Target, riboflavin kinase from Methanobacteriales: MRLNGEVTTGLGKAAFFLSQDFYVENFIANCGFKPFPGTLNVIVDDKYLKEINEVKDNCENIIEPDEGFGAVKYIKAVLNDEINGAIVFPAKTQHTENYLEFIAEAKLRDELNLEDGDTVTIEF

Starting nanobody binder (both chains are numbered sequentially): QLQLVESGGGLVQAGGSMRLSCAASGSISKYAVGWHRQAPGKQRELVAAINSHGTLYDDSVKGRFTISRDNTKNTVYLQMNSLKVEDTAVYYCARLLGYDLTAAYWGQGTQVTVSS

Co-folded model of the target and the binder:
Amino acid sequence: MRLNGEVTTGLGKAAFFLSQDFYVENFIANCGFKPFPGTLNVIVDDKYLKEINEVKDNCENIIEPDEGFGAVKYIKAVLNDEINGAIVFPAKTQHTENYLEFIAEAKLRDELNLEDGDTVTIEF
Amino acid sequence: QLQLVESGGGLVQAGGSMRLSCAASGSISKYAVGWHRQAPGKQRELVAAINSHGTLYDDSVKGRFTISRDNTKNTVYLQMNSLKVEDTAVYYCARLLGYDLTAAYWGQGTQVTVSS
């Protein structure tokens, strides 16, 4: 699946949760990179929601819950045809359904010189 | 099952200080723990959180409140300085479950009342 979306500012909480050893170790083991403690947040058009929800519902890539750490579904993906990373789907979110969170080893705003409103492409 | 019990609330004058304690029934060293508050007529909101690597603060309390923990006592603290009347609320601690801000194992809460 290939989609376009606009970079946006999130709630600012991803760094806190992604810094925890449980998630870091699981992303290294399952995705092959140590995530930068933060997400690139992307708003996508509602036309993608049906397919995104089908991919999420059928997703077998799960960091399983353990000792009270919540599950996270993830899908390996490529940003702007150049950056390997993953889309993450936490079990619950305060964001709308058209809100995607992308993680990678690098700080993507700096690596790609991105600002809010910039268009990015995600392929997964 | 993890149990969290809040204490340390009470009446304080504006500009004053107060420290809340959240005692856990077991080890909290691997967990994220949050302090939340619920003011009258408002929804419960996250105020501060701590895990093994750092802290997070709501903008309304940043610079005034400090979250800390003592893993040997299985206790999380909220030091509240420069208290304002709008800080009046029931304060709850809870375990934060992963990435999505879901909170669980709520205690009964401790009332903080800031008088002018």

Every structure and binding outcome here is a prediction, and nothing has been measured.

Problem: Is N51D predicted to impair binding to the target?

Solution: Yes, predicted binding is impaired. In CDR2, the binder's N51 touches target F16 and Q20 and hydrogen-bonds to the F16 backbone. The mutant has no reliable placement, perhaps because aspartate cannot donate that bond. The starting design remains the current lead.

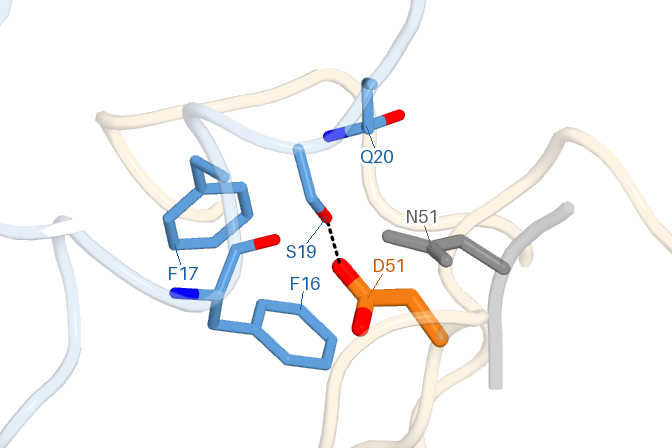
N51D near target F16, S19 and Q20, with the old side chain gray, the new one orange and target residues blue. These views use one predicted model apiece and draw its polar contacts as dashes; only those that persist from model to model count as bonds in the text.

Problem: Is the S52N+Y99L mutant expected to bind more strongly than the current lead?

Solution: Yes, it is modelled as stronger, and both substitutions are kept. In CDR3, Y99 contacts target A14, F17, L18 and P90 and hydrogen-bonds to E101. Leucine retains only F17 and L18 but adds Y23, F27 and V72, a hydrophobic group that plausibly suits it. In CDR2, N52 grazes target D21, whereas serine has no consistent partner. New hydrogen bonds join binder N51 to target S19, and the binder's L97 backbone to target Y23 and G70. Neither substitution can be credited alone.

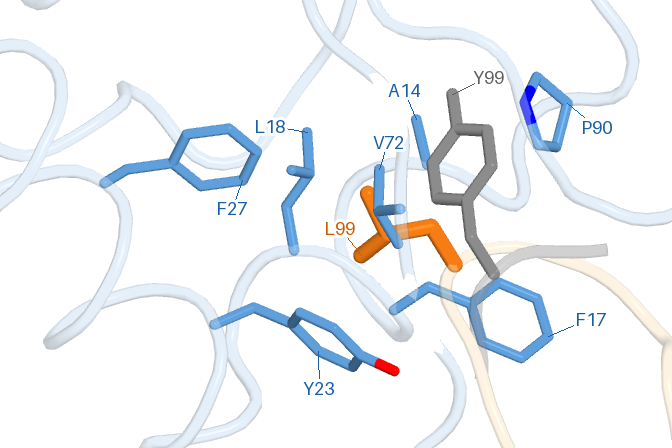
Y99L among target F17, L18, Y23, F27 and V72.

Problem: Could you tell me whether D100T tends to improve or spoil predicted binding?

Solution: In this lead it spoils it badly. D100 in CDR3 rests against target P90 and K92 and hydrogen-bonds to the backbones of A91 and K92. Threonine may fail to reproduce those bonds, but the mutant's position is too uncertain to tell.

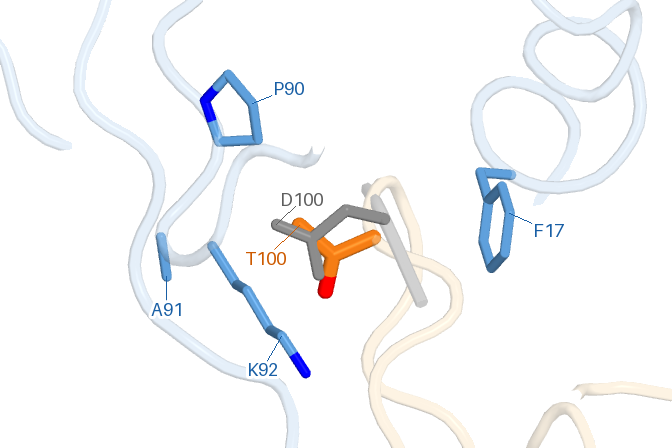
D100T overlaid on the earlier design's pose, beside target P90, A91 and K92.

Problem: Does L97E impair binding in the model?

Solution: No, it improves predicted binding and joins the current lead. L97 in CDR3 bonds to target Y23 and G70 through its backbone, while glutamate lies against G68. Binder R95 trades hydrogen bonds to the backbones of target E67 and G68 for a salt bridge with E67, and binder Y31 gains contact with both residues. The benefit may come from this rearrangement, since E97 forms no salt bridge with the target.

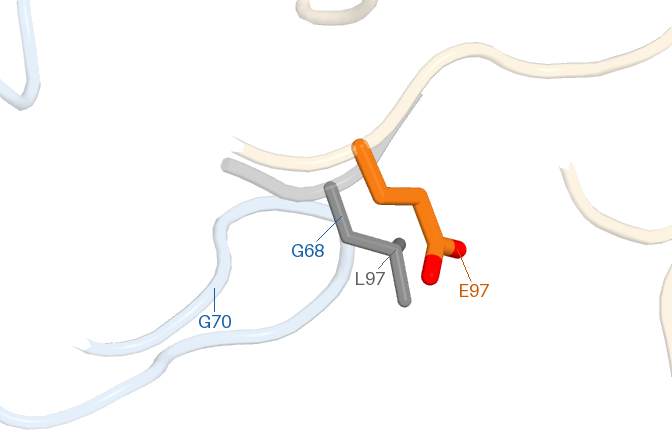
L97E beside target G68 and G70.

Problem: Is the A32V mutant a stronger predicted binder than the current lead?

Solution: No, far weaker. A32 in CDR1 sits against F16 on a target helix, and with valine no dependable complex emerges. The fit probably leaves room for a methyl group but not a branched side chain.

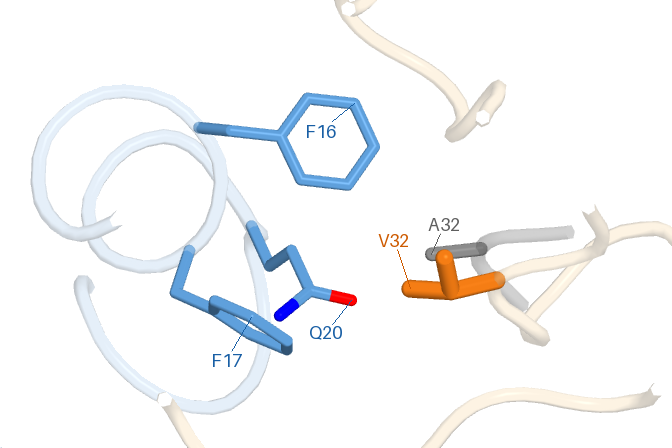
A32V near target F16, F17 and Q20.

Problem: Would you expect E97R to improve or spoil binding?

Solution: It is predicted to spoil it severely. Binder E97 touches target G68, while the arginine mutant cannot be placed with confidence. A long, positive side chain might crowd this loop or disturb the salt bridge between binder R95 and target E67.

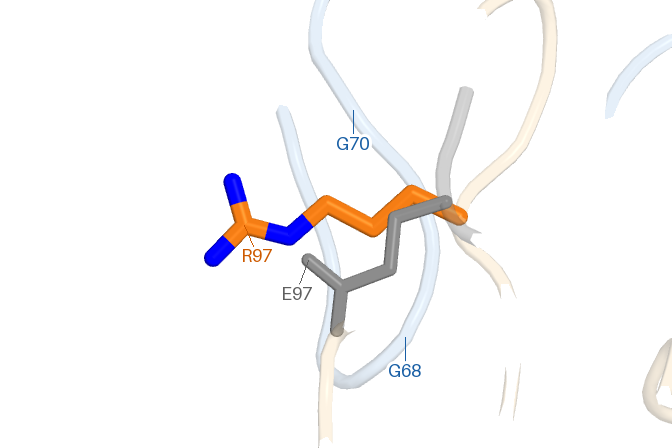
E97R beside target G68 and G70.

Problem: Does Y31F impair predicted binding?

Solution: No, it is left intact, and the current lead keeps tyrosine. Either ring at this CDR1 position contacts target E67, G68 and F69, suggesting that the hydroxyl contributes little.

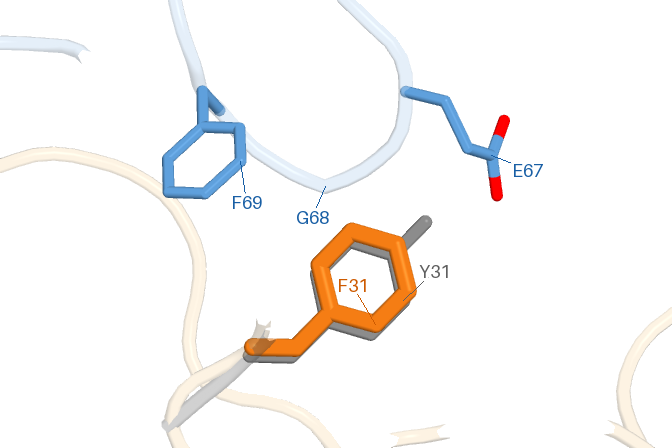
Y31F alongside target E67, G68 and F69.

Problem: Is the L101F mutant modelled as a stronger binder than the current lead?

Solution: No, about equivalent, so leucine stays. Both side chains at this CDR3 position meet target K13 and F17, and binder R95 picks up a contact with target G68. The larger ring seems to fit without adding much.

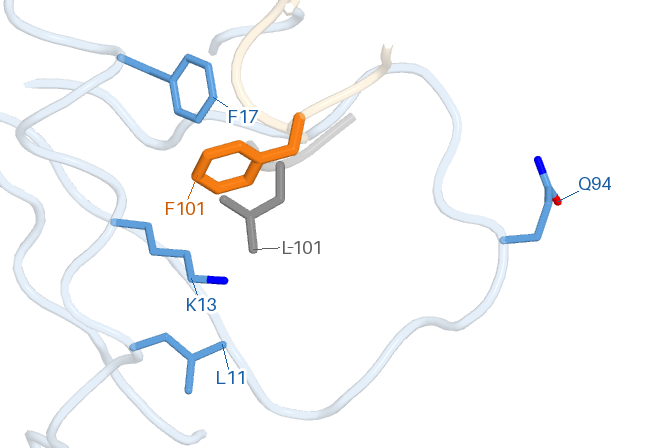
L101F near target K13 and F17.

Problem: Can you say whether N51L tends to improve or spoil computed binding?

Solution: It spoils it greatly, leaving no trustworthy pose. Leucine is close to asparagine in size but cannot make its hydrogen bond to the target's F16 backbone. Together with N51D, this points to a need for a hydrogen-bond donor.

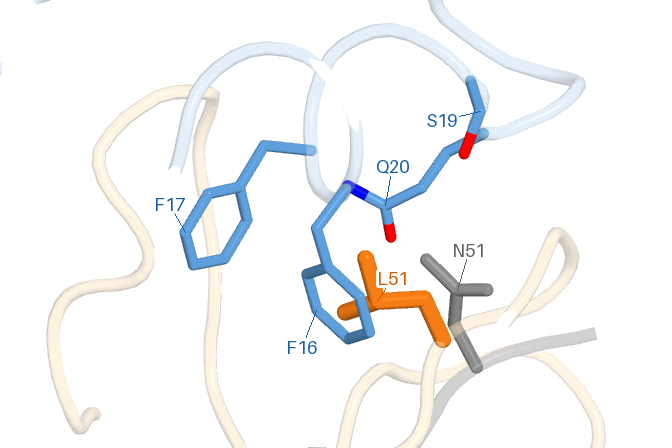
N51L overlaid on the earlier design's pose, near target F16, S19 and Q20.

Problem: Is A49W expected to impair binding?

Solution: Yes, predicted binding is heavily impaired. A49 in CDR2 touches target F16, and tryptophan reaches F17 as well. Other gains include a salt bridge from binder K30 to target E67, but binder R95 loses its own, and binder Y31 leaves target E67 and G68. The bulk probably shifts the nanobody, so new contacts need not mean a better fit.

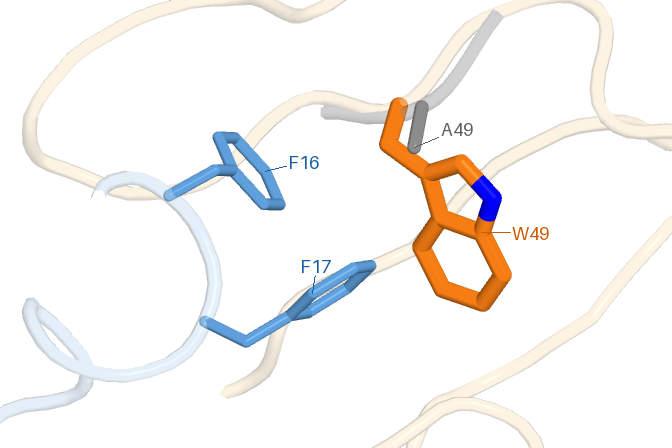
A49W beside target F16 and F17.

Problem: Is the L96R+D100E mutant predicted to bind more strongly than the current lead?

Solution: No, much more weakly. In the current lead, L96 meets target F17 and D100 meets target K92, but the mutant has no convincing bound arrangement. A charge beside F17 could be costly, as could a longer acid at position 100; the effects cannot be separated.

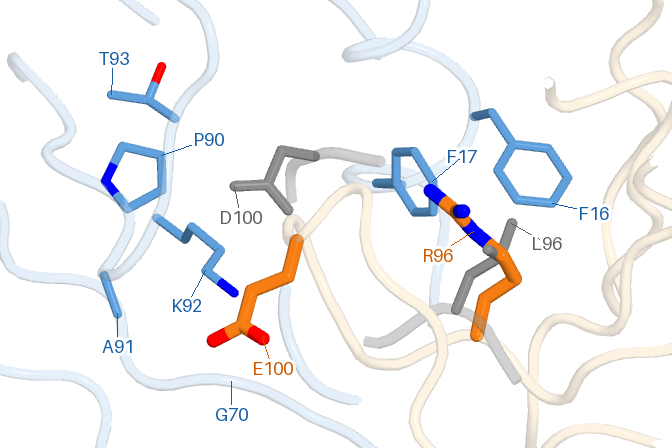
L96R+D100E near target F16, F17, P90 and K92.

Problem: Does G98V tend to improve or spoil modelled binding?

Solution: It tends to spoil it. G98 in CDR3 lightly brushes target F17, Q20, Y23 and G68 through G70. Valine presses on Y23 and F69, and although binder N51 and L101 gain contacts, L96 loses target F17. A branched side chain in this narrow space may displace the binder's loop.

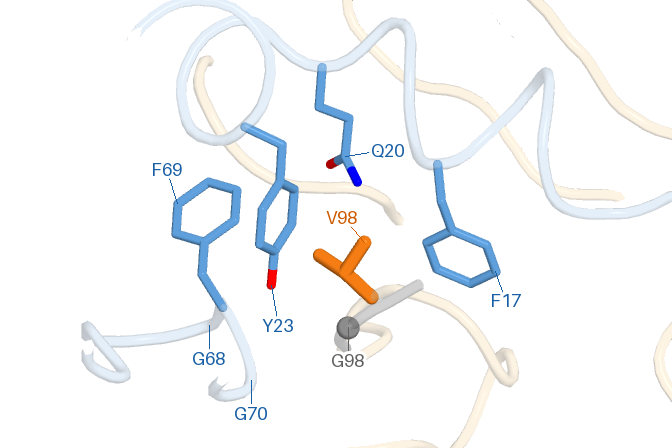
G98V among target F17, Q20, Y23 and F69.

Problem: Does D100T impair predicted binding now that the current lead carries E97?

Solution: No, it improves it greatly and is carried forward. Both aspartate and threonine contact target K92. Binder N51 gains contact with target S19 and Q20, and binder N52 with Q20, while binder L96 and L101 release target F17 and binder L99 releases target L18. These shifts do not readily explain so large a gain. Only L97E distinguishes this mutant from the earlier D100T, and here D100 already lacks its hydrogen bonds to the target backbone, so replacing it may cost less.

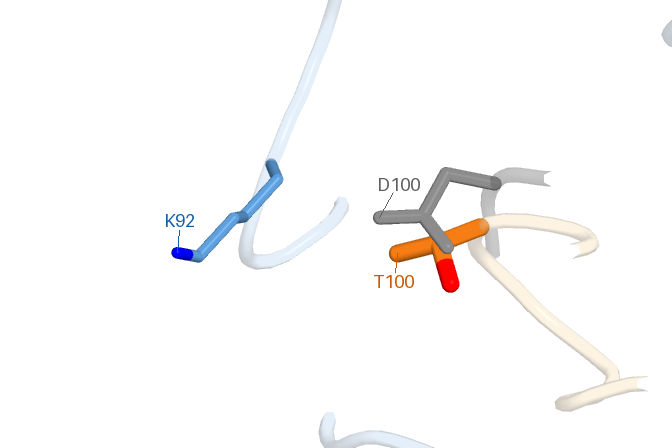
D100T beside target K92, with the old binder overlaid on the new pose.

Problem: Is the K30R mutant a stronger computed binder than the current lead?

Solution: No, roughly equivalent, and lysine stays. K30 in CDR1 only skims target F69, whereas arginine rests on it and forms a salt bridge with target D66. The cost of shedding water may offset that bridge.

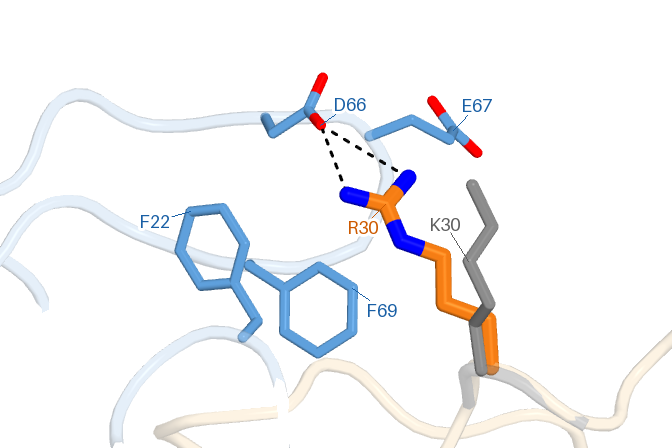
K30R near target D66, E67 and F69.

Problem: Could you tell me whether L99I is likely to improve or spoil binding?

Solution: It is predicted to spoil it sharply. Leucine contacts target F17, G70 and V72, and isoleucine swaps G70 for P90. Binder L101 gains target K13 and F17, but CDR2 loses contacts with target S19 and Q20 and a hydrogen bond to the D21 backbone. Branching nearer the backbone apparently changes how the whole binder sits.

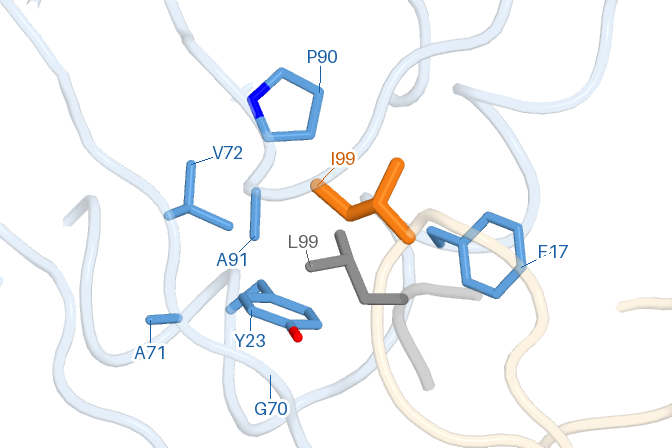
L99I among target F17, G70, V72 and P90.

Problem: Does E97D+G98A impair modelled binding?

Solution: Yes, severely. Binder E97 now lies against target G68 and F69 and hydrogen-bonds to the G70 backbone, all of which the shorter aspartate scarcely reaches. Alanine preserves glycine's backbone bonds to target Q20 and G68 and adds contact with F69. Despite gains at binder H53 and R95, N51 and N52 lose contacts. Lost reach, added bulk or both could be responsible.

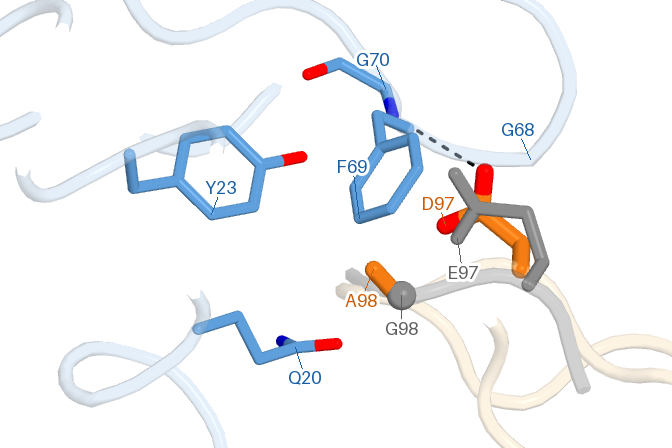
E97D+G98A near target Q20, G68, F69 and G70.

Problem: Is the Y31L+L101M mutant expected to bind more strongly than the current lead?

Solution: No, it is predicted to be far weaker, with no reliable docking. In the current lead, Y31 covers target G68 and F69, and L101 touches target F16. Since Y31F is tolerated, losing the ring may matter, but methionine could also be to blame.

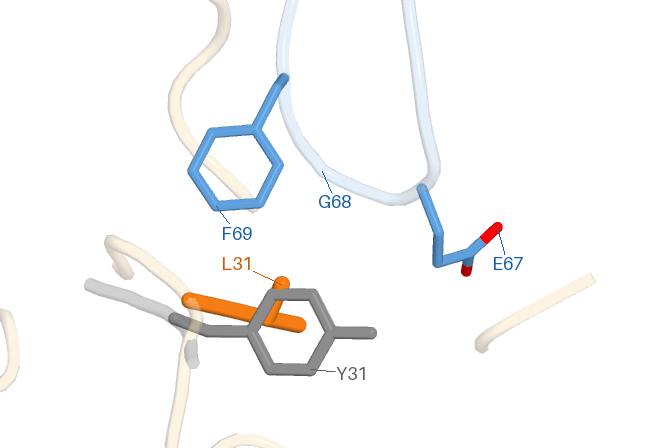
Y31L beside target E67, G68 and F69.

Problem: Would you say L101I tends to improve or spoil predicted binding?

Solution: It spoils it badly. Leucine contacts target F16, whereas isoleucine meets F17. Binder L96 and L99 regain target F17 and L18, respectively, while binder N51 and N52 lose packing around target Q20, although N51 gains a hydrogen bond to S19. Phenylalanine is tolerated here in an earlier lead, so the trouble may be branching next to the backbone.

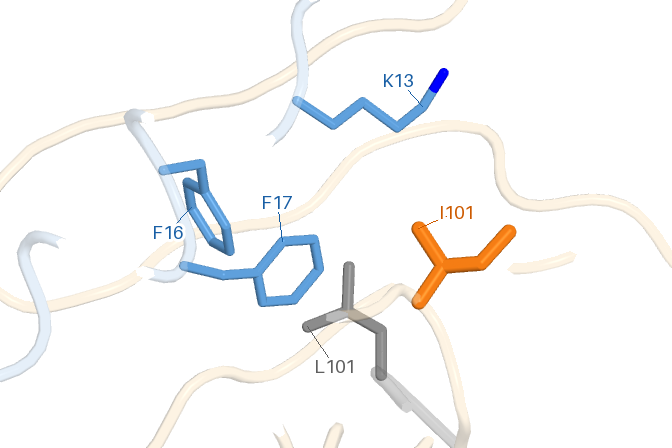
L101I near target K13, F16 and F17.

The best design carries S52N+L97E+Y99L+D100T and is predicted to bind far better than the start, with a confidently modelled interface: QLQLVESGGGLVQAGGSMRLSCAASGSISKYAVGWHRQAPGKQRELVAAINNHGTLYDDSVKGRFTISRDNTKNTVYLQMNSLKVEDTAVYYCARLEGLTLTAAYWGQGTQVTVSS

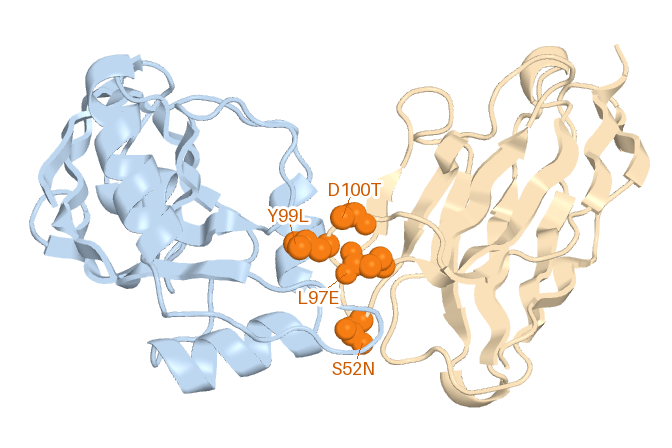
The final complex, with the target pale blue, the binder pale orange and side chains that differ from the start as orange spheres.

The predictions favor a binder that grips both the target's helical patch around F16 and F17 and its loop from E67 to G70. Around target F16, they favor small alanines at binder positions 32 and 49 and leucine at 101, with L56 also in contact. Polar CDR2 residues N51, N52 and H53 supply hydrogen bonds to target F16, S19 and D21. Along the target loop, the favored binder has an aromatic ring at 31, R95 paired with target E67, glutamate at 97 and glycine at 98. Leucine at 99 suits target F17 and V72, and threonine at 100 is favored beside target K92 once E97 is present.

The predictions disfavor extra bulk at binder positions 32, 49 and 98, loss of the amide at 51, arginine at 97 and isoleucine at 99 or 101. They also suggest retesting a rejected substitution after its neighbors change.